Binder edits against the UPF0303 protein NSA47_07420

A tryptophan on one of the target's helices was the landmark of this site, set among charged side chains and bordered by loops that carried a second tryptophan. The target was the UPF0303 protein NSA47_07420 from Bacillota, possibly a single domain of it, and the binder was a helical minibinder of 63 residues.

Target: MDLDKLLEKYQVELDTLVFDDFTNETALKIGLHIIEVAKKNNNKITIDINRFNHQIFHYSFENTTPDKDLWVSRKRNVVEHFFVSSIYMATKLKKDNTNLWDKYGLSPAQYAAVGGSFPIIVKNIGVIGSITVSGLKPEEDHGLVVTSIRNYLNTAH

Starting binder: MSRRERRRERERRELAELILATAREGSDEADAHLDQLMQAFTSRFGEEPASELRAQVEEVQRQ

All structures and outcomes here were computed, so they are predictions of binding rather than measurements. Each candidate was made from, and compared with, the baseline, the best design up to that point. Every edit was to the binder, and residues numbered above 63 belong to the target.

1. The first candidate combined E25H, in helix 1, with A30E, in helix 2. Both original residues touched target W71, and E25 also hydrogen-bonded to it, close to the like-charged D67. Computed binding went down sharply. H25 made no lasting contact, while E30 took over the hydrogen bond and the acidic neighbor. Moving the carboxylate was apparently no substitute for the original arrangement.

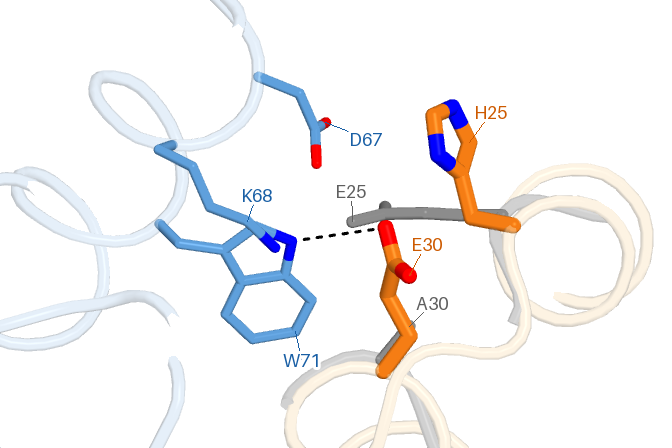
E25H and A30E near target D67, K68 and W71, with old side chains gray, new ones orange and target residues blue. Here and below, any dashes link polar atoms that lie close in one sampled model; the text follows the consensus of the predictions, so the two can differ.

2. Next came E25K and H33Y. E25 bonded to W71, and H33, in helix 2, lay against W71, P108 and A112 and bonded to the P108 backbone. Predicted binding was weaker. Y33 added V114 and the Y111 backbone, but K25 touched only D67, and binder E29 lost its salt bridge to K68. Those losses may have outweighed the tyrosine's gains.

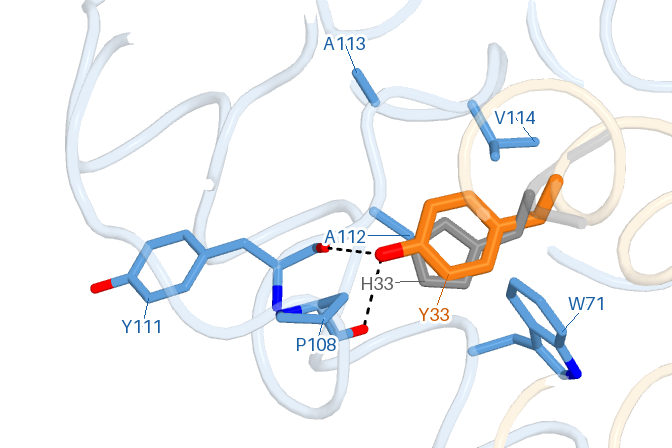
H33Y among target W71, P108, Y111, A112, A113 and V114.

3. D28V and H33D replaced an aspartate of helix 2 resting on target K137 and the histidine between W71 and P108. The candidate came out behind in the prediction. V28 added L136 and D33 formed a salt bridge with R74, but position 33 let go of P108 and A112. An ion pair was perhaps poor payment for a ring.

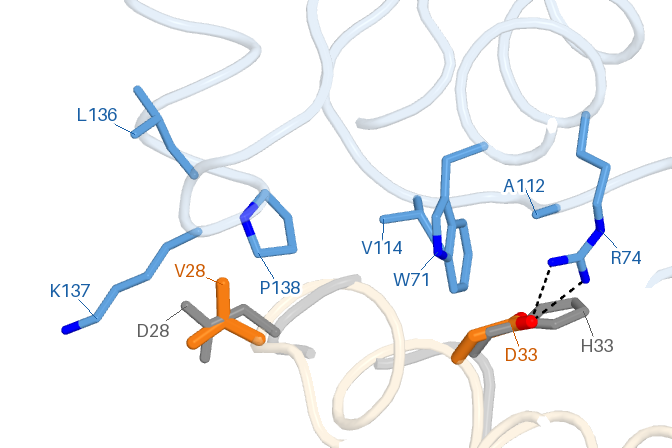
H33D and D28V with target W71, R74, V114, L136 and K137.

4. H33Y was paired with E29D. H33 touched W71, P108 and A112, while E29, in helix 2, bridged to K68 and K75, touched W71 and V114, and bonded to S134 and the G135 backbone. Computed binding went up, and both edits entered the baseline. D29 kept W71, K75 and S134, and Y33 again reached V114 and the Y111 backbone. The shorter acid may have left room for the larger ring, though neither edit was tested alone.

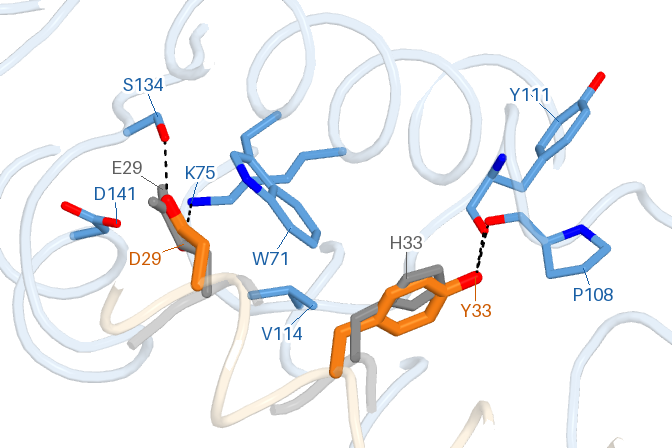
E29D and H33Y with target W71, K75, P108, Y111, V114 and S134.

5. E25S and A32S changed the glutamate bonded to W71 and an alanine of helix 2 that now sat against target P138. The pair was predicted to impair binding. S32 stayed on P138, but S25 only grazed D67, probably being too short to bond to W71.

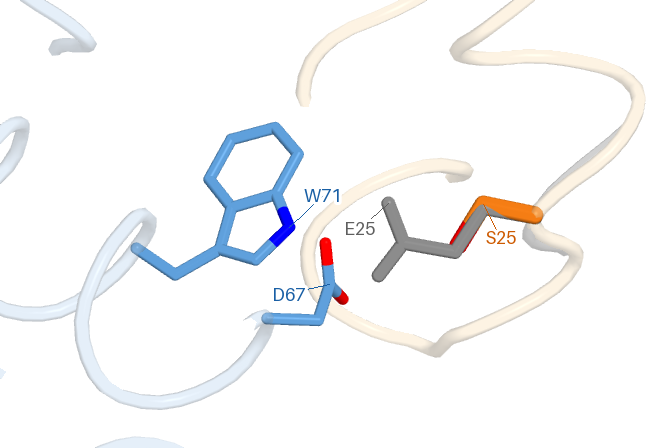
E25S beside target D67 and W71.

6. Q39L and S43P lay further along helix 2, where Q39 bonded to N97 and touched T98, and S43 bonded to D102. This candidate scored below the baseline in the prediction. Neither new residue held a contact. Both lack a polar group for these partners, and proline may also have strained the helix.

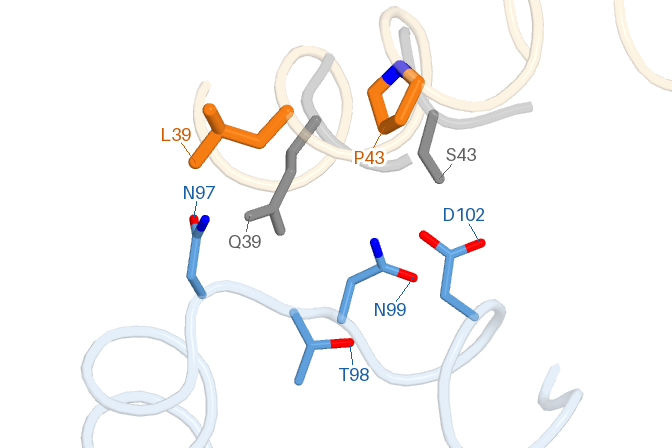
Q39L and S43P facing target N97, T98, N99 and D102.

7. L15F and R44Y flanked target W101. L15, in helix 1, touched it and P108, while R44, in helix 2, lay on it, bonded to its backbone and bridged to D102. Predicted binding was much weaker. F15 kept only P108, and Y44 touched W101 without any polar link. The rings may have fitted poorly there, and nothing replaced the link to D102.

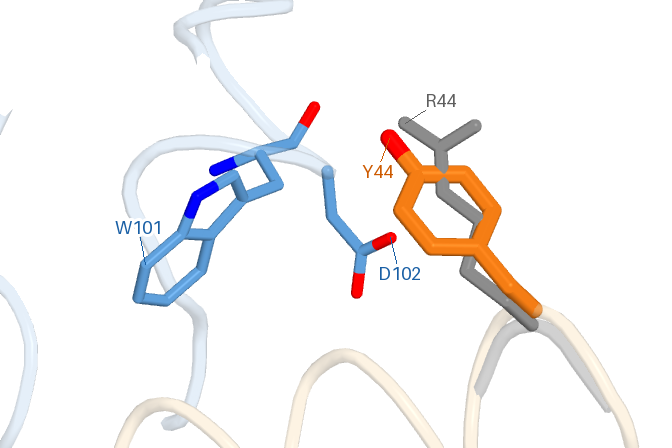
R44Y beside target W101 and D102.

8. E11L and L15I altered two residues of helix 1 that touched W101, with L15 also reaching P108. Computed binding fell. Both replacements kept the same partners, and binder A40 and F45 also met W101, so the contacts did not explain the decline.

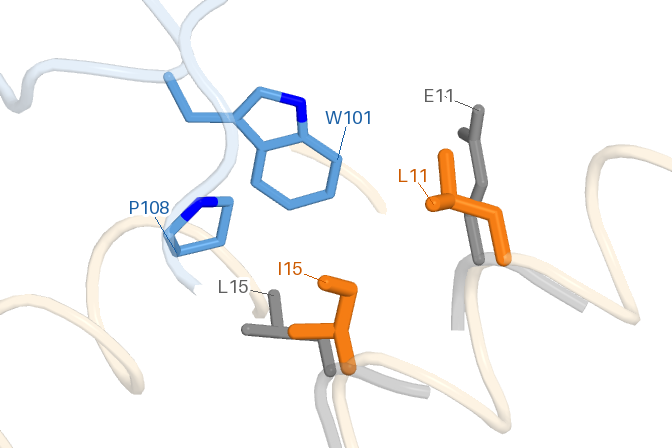
L15I and E11L against target W101 and P108.

9. D35P and R44N replaced an aspartate of helix 2 with no persistent target contact and the arginine engaging W101 and D102. The candidate came out ahead in the prediction and became the baseline. P35 remained clear of the target, N44 kept just a hydrogen bond to D102, and binder L37 returned to P108. The contacts offered no clear explanation, although the proline might have adjusted how the helix sat.

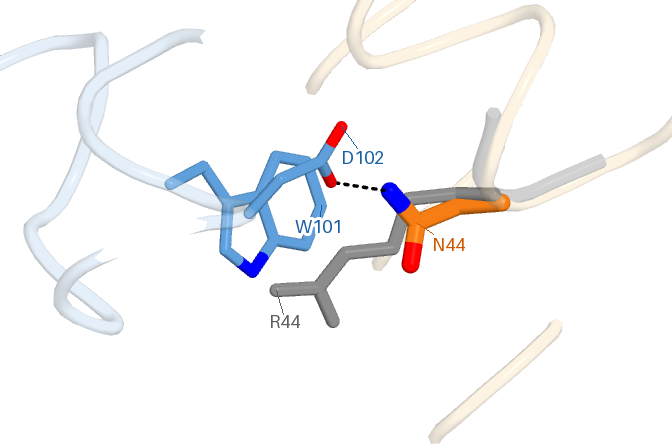
R44N beside target W101 and D102.

10. E11L and F45V changed two residues that only brushed W101. Together they were predicted to impair binding. L11 settled against the tryptophan, while V45 was out of contact. Losing the phenylalanine might have loosened the binder's own core, but E11L was also present in candidate 8.

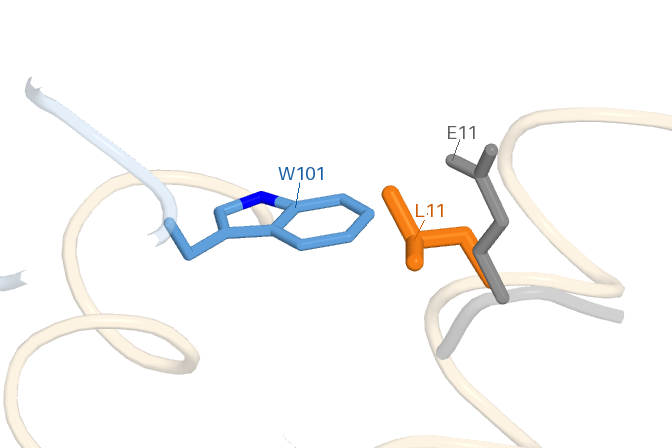
E11L beside target W101.

11. L15Y and Q39Y replaced the leucine on W101 and P108 and the glutamine that now bonded to both side chain and backbone of N97 and N99. Computed binding dropped steeply. Y15 kept its partners, and Y39 held N97 and T98 but lost N99. A tyrosine probably could not reproduce the amide's combination of donor and acceptor.

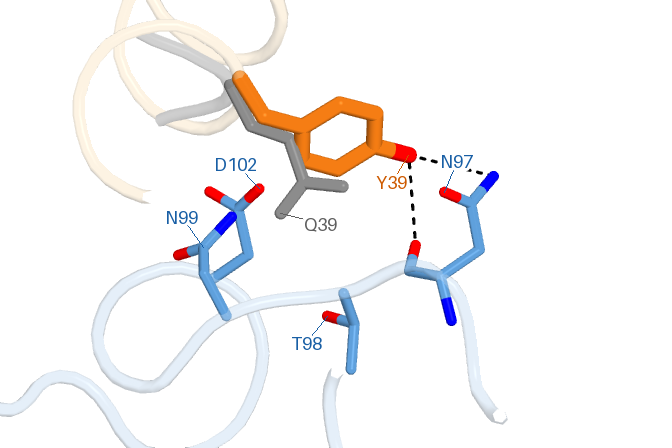
Q39Y with target N97, T98, N99 and D102.

12. D28M and Y33W enlarged the aspartate on L136 and K137 and the tyrosine bonded to the P108 and Y111 backbones. Predicted binding was weaker. M28 kept its neighbors and W33 spread onto Y111 and A113, but the Y111 hydrogen bond vanished, as did binder Q39's bond to the N97 backbone. The tyrosine hydroxyl may have been worth more than extra surface.

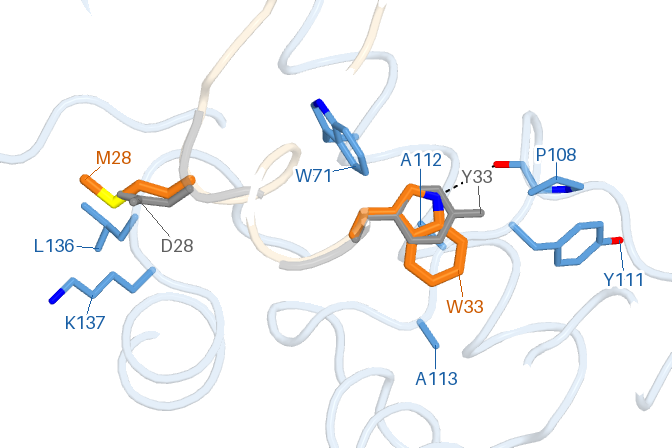
Y33W and D28M with target W71, P108, Y111, A113, L136 and K137.

13. D28V and Y33G changed the same two residues, one on L136 and K137, the other spanning W71, P108, A112 and V114. The candidate fell far behind in the prediction. V28 retained its partners, but G33 merely skimmed W71 and V114, and binder D29 traded S134 for K68 and the G135 backbone. Removing the ring probably left a hole in the interface.

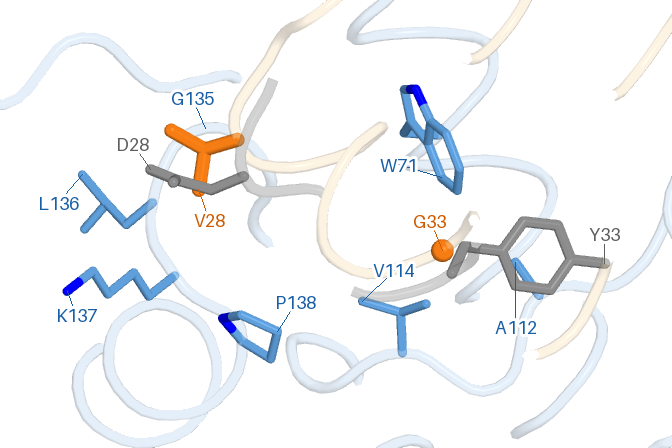
Y33G and D28V with target W71, A112, V114, L136 and K137.

14. E11I and S43L replaced the glutamate grazing W101 and the serine bonded to D102. Computed binding went down a long way. I11 lay against W101, but L43 hardly reached N99 or D102, and binder D29 lost its bond to S134. As in candidate 6, the missing hydroxyl at 43 was a plausible cost.

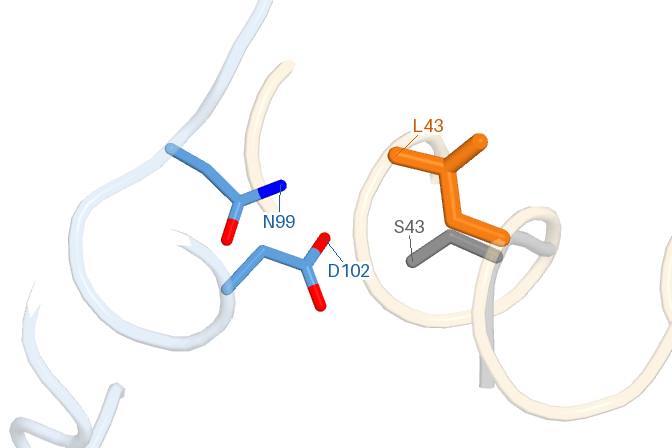
S43L near target N99 and D102.

15. E25L and D28T changed the glutamate touching D67 and W71 and the aspartate on L136 and K137. The prediction placed this candidate below the baseline. T28 gained a bond to the L136 backbone, but L25 touched only D67. Every replacement at 25 had lost W71, which suggested that this contact mattered more than relieving the like charge.

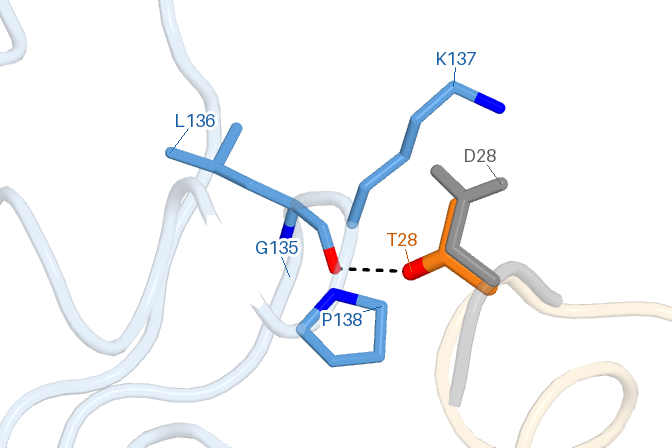
D28T with target G135, L136, K137 and P138.

16. A32L and N44H enlarged the alanine on P138 and the asparagine bonded to D102. Predicted binding was far weaker. L32 added V114, and H44 added W101 while keeping D102, yet binder E25 left D67 and D28 left L136. The added bulk may have nudged the binder out of position.

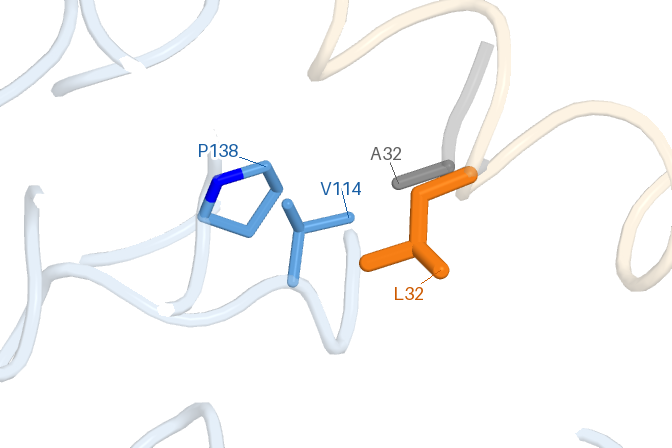
A32L beside target V114 and P138.

17. D29M and Q39S replaced the aspartate linked to K75 and S134 and the glutamine linked to N97 and N99. Computed binding went down. M29 touched W71, K75, V114 and P138 but made no polar links, and S39 scarcely reached N99. Nonpolar contact apparently did not make up for the lost salt bridge and hydrogen bonds.

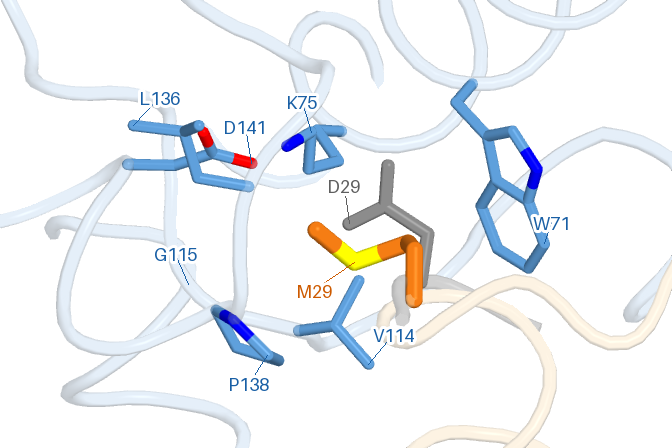
D29M with target W71, K75, V114, P138 and D141.

The best design overall was candidate 9, carrying E29D, H33Y, D35P and R44N. Its predicted binding was far stronger than the start's, and its interface was modelled with confidence.

Final binder: MSRRERRRERERRELAELILATAREGSDDADAYLPQLMQAFTSNFGEEPASELRAQVEEVQRQ

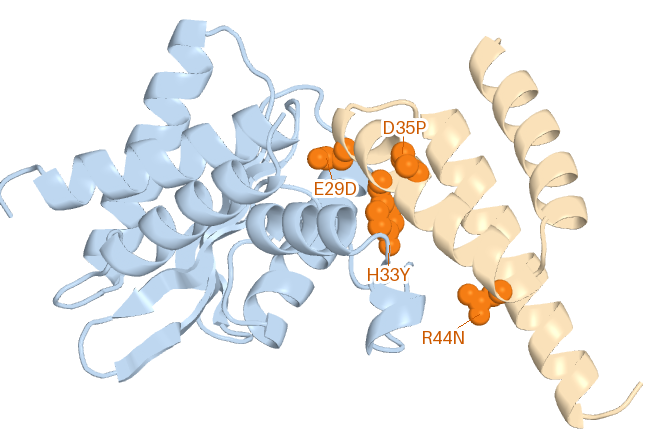
The final complex, with the target pale blue, the binder pale orange and side chains that differ from the start as orange spheres.

Because edits came in pairs, the preferences at single positions remained inferences. Around target W71, the predictions favored a tyrosine at binder position 33, reaching the P108 and Y111 backbones, together with an aspartate at 29 for K75 and S134. They also favored glutamate at 25 for W71, despite nearby D67, and a small alanine at 32 against P138. Along the other loop, they favored glutamine at 39 for N97 and N99, compact polar residues at 43 and 44 for D102, and leucine at 15 on W101 and P108. Binder L18, D28, Q36 and L37 completed the interface. The changes to avoid, by these predictions, were removing the ring at 33, adding bulk at 15, 32 or 44, and trading hydrogen-bonding side chains for nonpolar ones, even when that brought extra contacts.